# Fitting an antibody to a YhbY family protein, one replacement at a time

The surface this antibody Fv covers combines the target's N-terminal tail, the end of a helix with its adjoining loop, and a sheet where isoleucines lie among arginines. The target is a YhbY family RNA-binding protein from the DPANN group. Every structure and outcome here is computed, and none has been measured.

Target: MNLFAAKFQIGKQGVTDGVINSLNNAMKSHRQVRVSVLKSATRNREELKKIAENLKNKIKYKTSCRVIGYTIILIKTK

Starting binder: VH: QVQLQQSGAELAKPGASVNLSCKASGYTNSIIYVHWVKQRPGQGLEWIGYIALGFDVTSYNQQFKDKATLTADKSSSTAYMQLSRLTYEDSSVYYCARIEIPIDDDGGVEVVWGTGTTVTVSS VL: DVLMTQIPLSLPVSLGDQASISCRSSQNLINSDGENHLEWYLQKPGQSPKLLIYKASNRYSGVPDRFSGSGSGTDFTLKISRVEAEDLGVYYCFQDYQDPYTFGSGTKLEIK

Structure prediction before any mutation:
Amino acid sequence: MNLFAAKFQIGKQGVTDGVINSLNNAMKSHRQVRVSVLKSATRNREELKKIAENLKNKIKYKTSCRVIGYTIILIKTK
Amino acid sequence: QVQLQQSGAELAKPGASVNLSCKASGYTNSIIYVHWVKQRPGQGLEWIGYIALGFDVTSYNQQFKDKATLTADKSSSTAYMQLSRLTYEDSSVYYCARIEIPIDDDGGVEVVWGTGTTVTVSS
Amino acid sequence: DVLMTQIPLSLPVSLGDQASISCRSSQNLINSDGENHLEWYLQKPGQSPKLLIYKASNRYSGVPDRFSGSGSGTDFTLKISRVEAEDLGVYYCFQDYQDPYTFGSGTKLEIK
Repeated sequence: MNLFAAKFQIGKQGVTDGVINSLNNAMKSHRQVRVSVLKSATRNREELKKIAENLKNKIKYKTSCRVIGYTIILIKTK
Repeated sequence: QVQLQQSGAELAKPGASVNLSCKASGYTNSIIYVHWVKQRPGQGLEWIGYIALGFDVTSYNQQFKDKATLTADKSSSTAYMQLSRLTYEDSSVYYCARIEIPIDDDGGVEVVWGTGTTVTVSS
Repeated sequence: DVLMTQIPLSLPVSLGDQASISCRSSQNLINSDGENHLEWYLQKPGQSPKLLIYKASNRYSGVPDRFSGSGSGTDFTLKISRVEAEDLGVYYCFQDYQDPYTFGSGTKLEIK
């Protein structure tokens, strides 16, 4: 019953094609993915929101997205 | 063992609607799913759907898409299921299940079932 | 839809017996990271269901070690090494690999 999420990190290189490919692959069978944004990437709240929107727009699945602390939560809608 | 509080038994006529509730309180640093499950008398379990609290995400078993409507009230941490256009086949026990997944530690996943709500459809 | 087939439908036992319950899925339940999307639930008489096993073989917190899950892909087994009175009820396998999520038909563990 959706007991687990796949976990990912974003560091100083930001949102790469590798990250997007890994997210798309994990979302084949995970309803939820979590992306921790490390200090090396940013601690600016506006940059964090832009990263979240960038992920949401680039992954091939439609998702609901929230930022909680420095973690981006993506849940498939369909 | 801890159980979620669910609303009391419902007696309804065919064609009516009922609203079931499930108090699914959780922690602020967790992702919470509330699943709904139907069990006809003496029968097995059927998955109805879930709602992800705070995300406006619902998912439905297609068989229940026109029967059940899942909502939640964030301020009270209460999940709701409306059953519409009731028939005798809707007479069942309806369970909710809360899945709580801490953002910082997914090893602490909590699964808590509700007490069940009996719905009886009778003319 | 993923069909979940349980065998047997009824399993009469004496207390202290070993019990074995089979679940077969119509589709492979392994995700991209090699994990099985299979859970086992117990519903004791007059009670709500309870989680026993997740990811095919991991015991949920507080579940006694006499319960063990095994199998992968499409074939899964739940074993109880020594049945106790509190273990009686209906056992369900469940998949959350693909929408709609589905339960098996159930296996009733009951006294001979």

Binder residues carry HC (heavy chain) or LC (light chain), and unlabelled residues are the target's. Numbering is sequential along each chain. Each step is compared with the baseline, the best design so far.

## 1. LC Y101D

Problem: LC Tyr101, in CDR-L3, packs against and hydrogen-bonds to Asn2. With Y101D, is the predicted complex more or less stable?

Solution: More stable, and this becomes the baseline. LC Asp101 forms a salt bridge with Arg31, while HC His35 and HC Tyr50 take over contact with Asn2. The charge pairing probably outweighs several hydrogen bonds lost elsewhere.

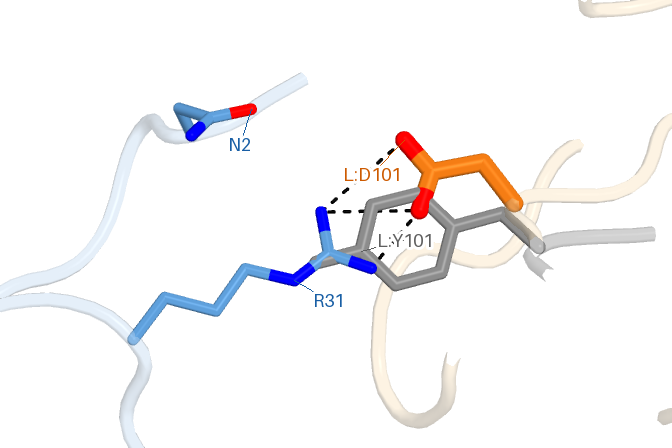
LC Y101D beside Asn2 and Arg31, with the old side chain gray, the new one orange and target residues blue. These views use one predicted model apiece and draw its polar contacts as dashes; the text counts only contacts that most of the models share.

## 2. HC I103V

Problem: HC Ile103, in CDR-H3, rests on Ile68, Thr71 and Ile73, and its backbone hydrogen-bonds to Arg34. Does I103V undermine the baseline's predicted binding?

Solution: No, it keeps pace, and the baseline stays. Valine loses the hydrogen bond but reaches all three packing partners, so the extra carbon seems dispensable.

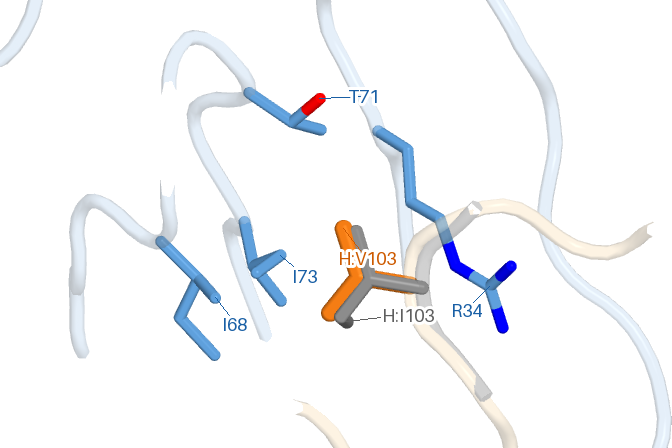
HC I103V with Arg34, Ile68, Thr71 and Ile73.

## 3. HC F55Y

Problem: HC Phe55, in CDR-H2, lies across Ser64, Arg66, Ile73 and Ile75, with a backbone hydrogen bond to Ser64. True or false: F55Y weakens predicted binding.

Solution: True, so phenylalanine stays. Tyrosine keeps the backbone bond but stops packing on Ser64. Its hydroxyl finds no partner, a likely cost on this largely nonpolar patch.

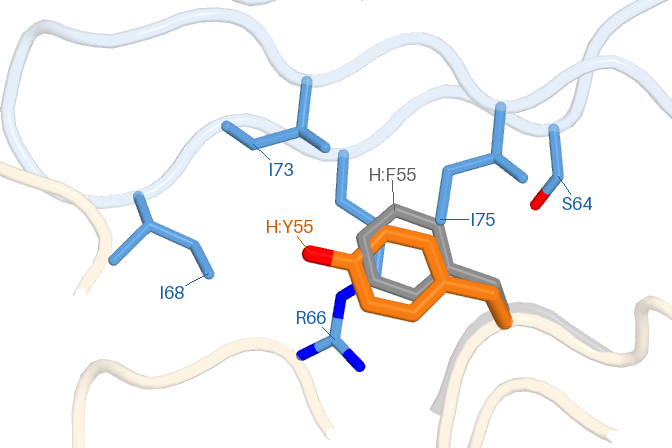
HC F55Y with Ser64, Arg66, Ile73 and Ile75.

## 4. LC N31Q

Problem: LC Asn31, in CDR-L1, sits against Ser29 and His30. How does N31Q affect predicted binding?

Solution: Negatively, and it is dropped. Glutamine adds hydrogen bonds to Ser29, but LC Ser32 loses its backbone bond to that residue and LC Asp33 releases His30. The longer side chain may unsettle its neighbours.

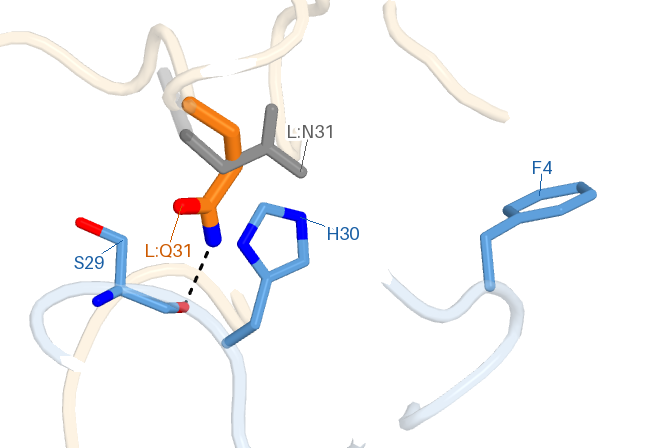
LC N31Q with Ser29 and His30.

## 5. HC Y33H and LC E35N

Problem: HC Tyr33, in CDR-H1, packs on Asn2 and Ile75 and hydrogen-bonds to Gln32. LC Glu35 grazes Phe4 and His30. Do Y33H/E35N tighten or loosen the modelled grip?

Solution: They loosen it greatly, and neither is kept. The pose shifts, bringing HC His33 to Glu47 and leaving LC Asn35 without a steady partner. Neither replacement can be blamed individually.

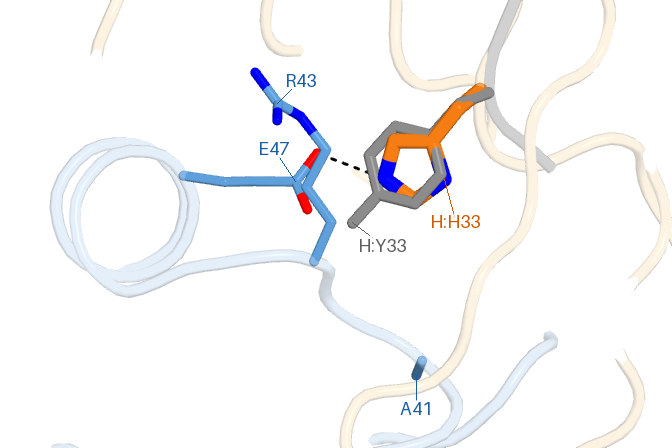
HC Y33H with Ala41, Arg43 and Glu47, the old binder overlaid on the new pose.

## 6. HC Y33F and LC D99S

Problem: HC Tyr33 still touches Asn2, Gln32 and Ile75, while LC Asp99 forms a salt bridge with Arg31. Is Y33F/D99S a predicted upgrade?

Solution: Yes, and both join the baseline. HC Phe33 packs on all three partners, and LC Ser99 only brushes Arg31. HC His35 switches its hydrogen bond from Asn2 to the Met1 backbone. LC Asp101 may be enough for Arg31, though the credit cannot be divided between the replacements.

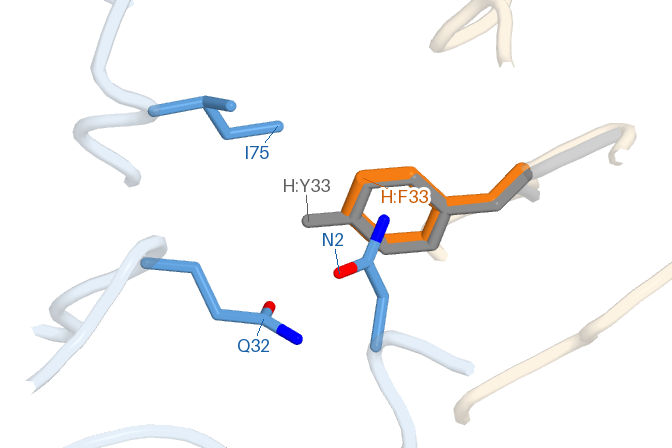
HC Y33F with Asn2, Gln32 and Ile75.

## 7. HC F55S and LC E35F

Problem: HC Phe55 covers the sheet around Ile73 and Ile75, and LC Glu35 now leans on Phe4. With F55S/E35F, is the modelled complex more or less stable?

Solution: Far less stable, and the pair is discarded. No reliable pose emerges, so there are no new contacts to interpret.

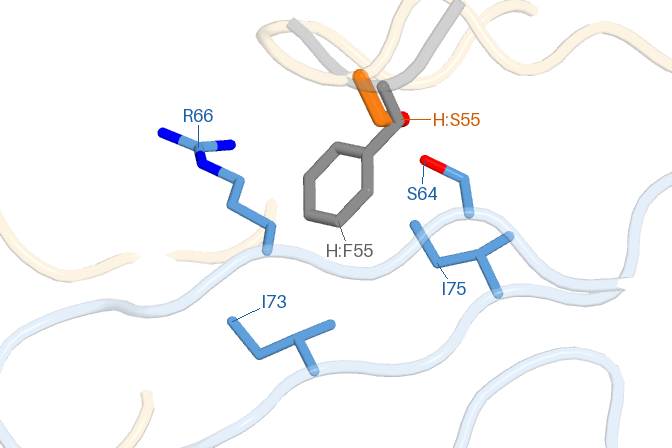
HC F55S with Ser64, Arg66, Ile73 and Ile75.

## 8. HC H35M

Problem: HC His35, in CDR-H1, packs on Met1 and hydrogen-bonds to its backbone. Does H35M undermine predicted binding?

Solution: Yes, severely, so histidine stays. Methionine cannot supply that bond and hardly reaches Met1, while HC Phe33 and HC Tyr50 lose Asn2. The histidine probably holds the tail in position.

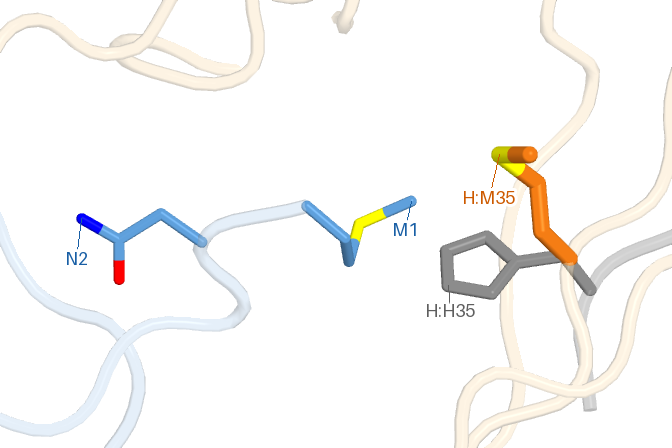
HC H35M with Met1 and Asn2.

## 9. HC A97E

Problem: HC Ala97, at the base of CDR-H3, just brushes Met1. True or false: A97E weakens predicted binding.

Solution: True, by a wide margin, and it is dropped. Glutamate packs on Met1, but HC His35 and LC Asp96 lose their bonds to the Met1 backbone. A larger, charged group likely disrupts this pocket between the chains.

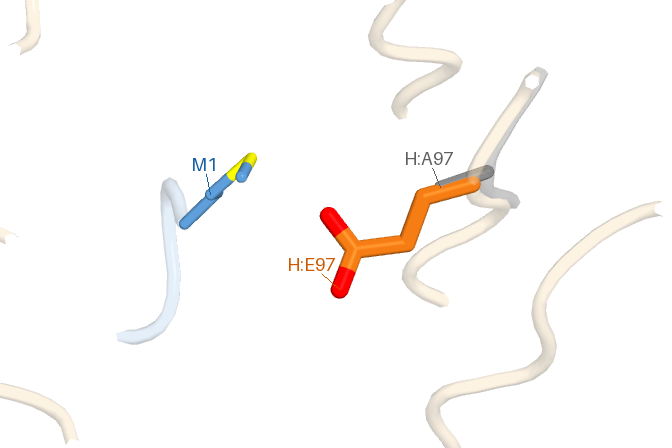
HC A97E with Met1.

## 10. HC F55S

Problem: HC Phe55 packs on Ser64, Arg66, Ile73 and Ile75. What is the predicted impact of F55S alone?

Solution: Strongly negative, and the baseline holds. Again the model finds no dependable pose, so this replacement could account for step 7 by itself. Together with step 3, it suggests the site wants a large, wholly nonpolar side chain.

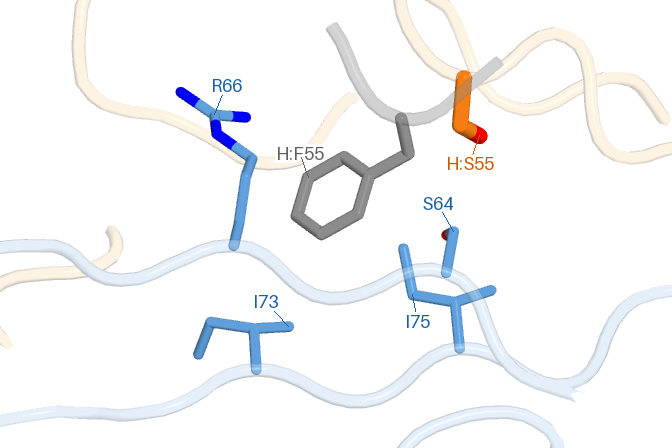
HC F55S with Ser64, Arg66, Ile73 and Ile75.

## 11. LC N31T

Problem: LC Asn31 rests against Ser29 and His30. Does N31T tighten or loosen the predicted grip?

Solution: It loosens it and is set aside. Threonine keeps both contacts, but LC Ser32 loses its bond to His30 and LC Glu35 leaves Phe4. As in step 4, asparagine seems better at supporting the surrounding loop.

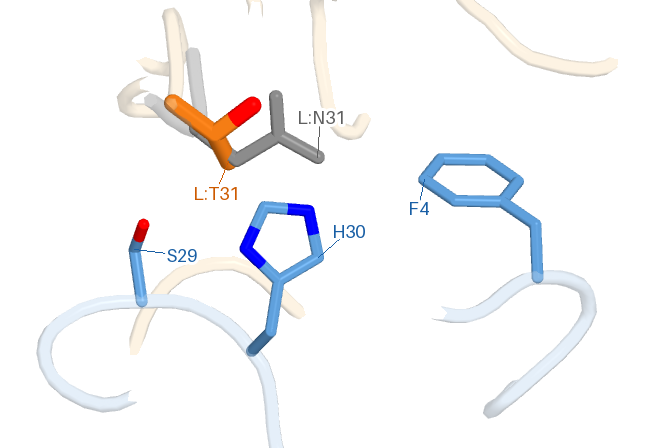
LC N31T with Phe4, Ser29 and His30.

## 12. LC D33S and LC Q98K

Problem: LC Asp33 hydrogen-bonds to His30, and LC Gln98 skims Arg31. Is D33S/Q98K a predicted upgrade?

Solution: No, a downgrade, and neither is kept. Both positions retain their contacts, though HC His35 loses its bond to Met1. Making the binder more positive near Arg31 may hurt, but the contacts give no clear explanation.

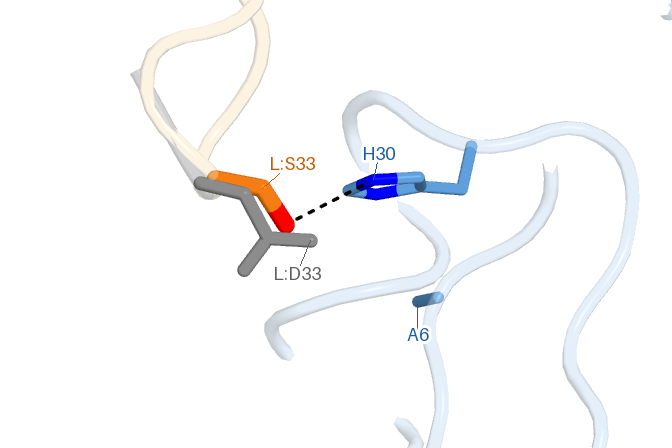
LC D33S with Ala6 and His30.

## 13. HC L53I

Problem: HC Leu53, in CDR-H2, makes only glancing contact with Arg66. With L53I, is the predicted complex more or less stable?

Solution: About equally stable, so leucine stays. Isoleucine is just as peripheral, which probably explains the indifference.

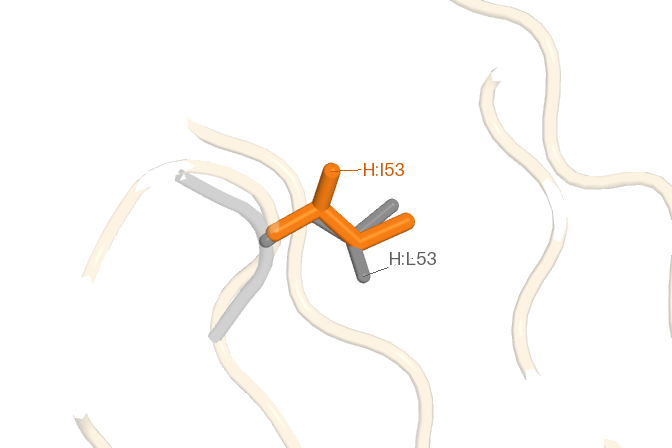
HC L53I, with no target residue near enough to draw.

## 14. HC I99L and LC D101G

Problem: HC Ile99 packs on Met1 and Leu3, and LC Asp101 pairs with Arg31. Does I99L/D101G undermine predicted binding?

Solution: Yes, badly, and both are dropped. HC Leu99 keeps only Leu3, and LC Gly101 has no lasting contact. Losing either the Met1 packing or the salt bridge could be responsible.

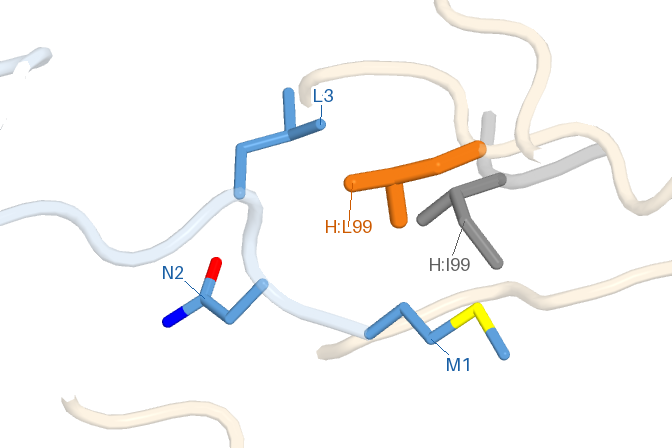
HC I99L with Met1, Asn2 and Leu3, the old binder overlaid on the new pose.

## 15. LC F94W

Problem: LC Phe94, in CDR-L3, lines the pocket around Met1. True or false: F94W weakens predicted binding.

Solution: True, and greatly, so phenylalanine stays. Tryptophan still touches Met1, but HC Phe33 and HC Tyr50 lose Asn2, and HC Ile101 loses Leu3. The bigger ring probably nudges the tail out of place.

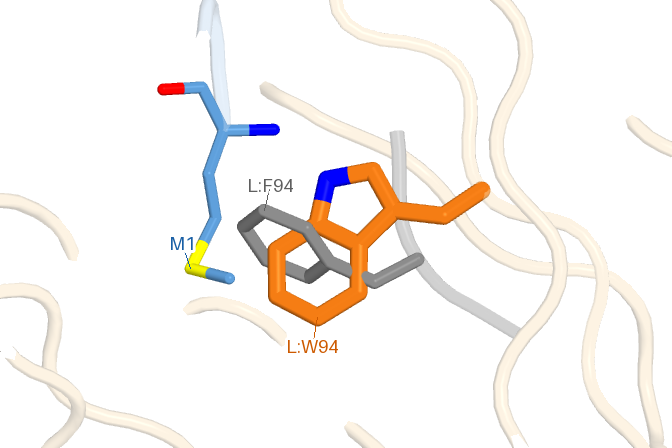
LC F94W with Met1.

## 16. HC Y50E

Problem: HC Tyr50, in CDR-H2, packs on Asn2 and Arg31. What does Y50E do to predicted binding?

Solution: It harms it substantially and is discarded. Glutamate gains a salt bridge with Arg31 but gives up Asn2, and CDR-L1 loses contacts with Phe4, Ser29 and His30. With LC Asp101 already there, a second acid is probably worth less than the ring.

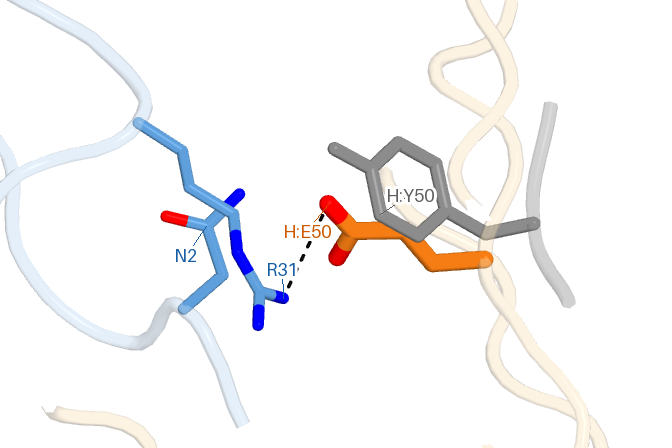
HC Y50E with Asn2 and Arg31.

## 17. HC I31Y

Problem: HC Ile31, in CDR-H1, packs only on Ile73. Does I31Y tighten or loosen the predicted grip?

Solution: It tightens it and joins the baseline. Tyrosine packs on Gln32, Arg34, Ile68 and Ile73 and hydrogen-bonds to the first two, although HC Ile103 gives up Ile73. A ring with a polar tip appears well matched to this mixed surface.

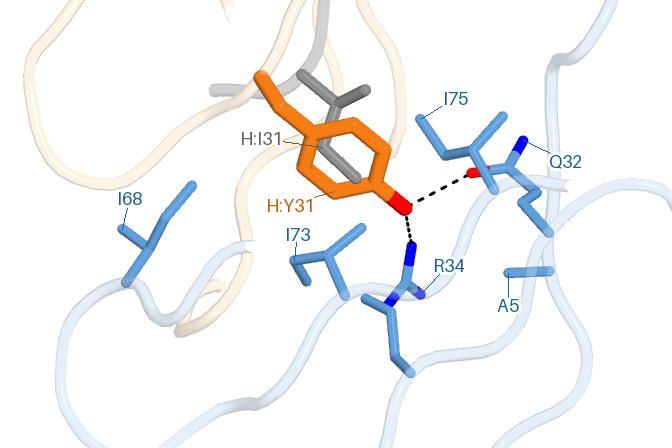
HC I31Y with Gln32, Arg34, Ile68 and Ile73.

## What this target wants

The best design carries HC I31Y/Y33F and LC D99S/Y101D. It is predicted to bind far better than the start, with a confidently modelled interface.

Final binder: VH: QVQLQQSGAELAKPGASVNLSCKASGYTNSYIFVHWVKQRPGQGLEWIGYIALGFDVTSYNQQFKDKATLTADKSSSTAYMQLSRLTYEDSSVYYCARIEIPIDDDGGVEVVWGTGTTVTVSS VL: DVLMTQIPLSLPVSLGDQASISCRSSQNLINSDGENHLEWYLQKPGQSPKLLIYKASNRYSGVPDRFSGSGSGTDFTLKISRVEAEDLGVYYCFQDYQSPDTFGSGTKLEIK

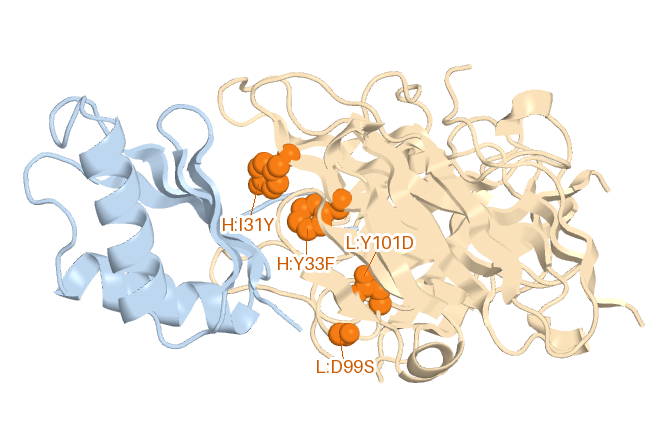
The final complex, target pale blue and binder pale orange, with side chains that differ from the start as orange spheres.

On the sheet, the predictions favor aromatic rings: phenylalanine at HC 55 over Ile73 and Ile75, and tyrosine at HC 31, where it can hydrogen-bond to Gln32 and Arg34. HC 103 accepts isoleucine or valine.

Around the tail, they favor a snug Met1 pocket, with hydrogen-bonding HC His35, small HC Ala97 and nonpolar HC Ile99 and LC Phe94. The rings of HC Phe33 and HC Tyr50 cover Asn2. Nearby, Arg31 is best met by aspartate at LC 101, and Ser29 and His30 by a polar CDR-L1 that keeps LC Asn31.

The predictions argue against adding bulk or charge to the Met1 pocket, putting a hydroxyl-bearing residue at HC 55, or trading the HC Tyr50 ring for another salt bridge.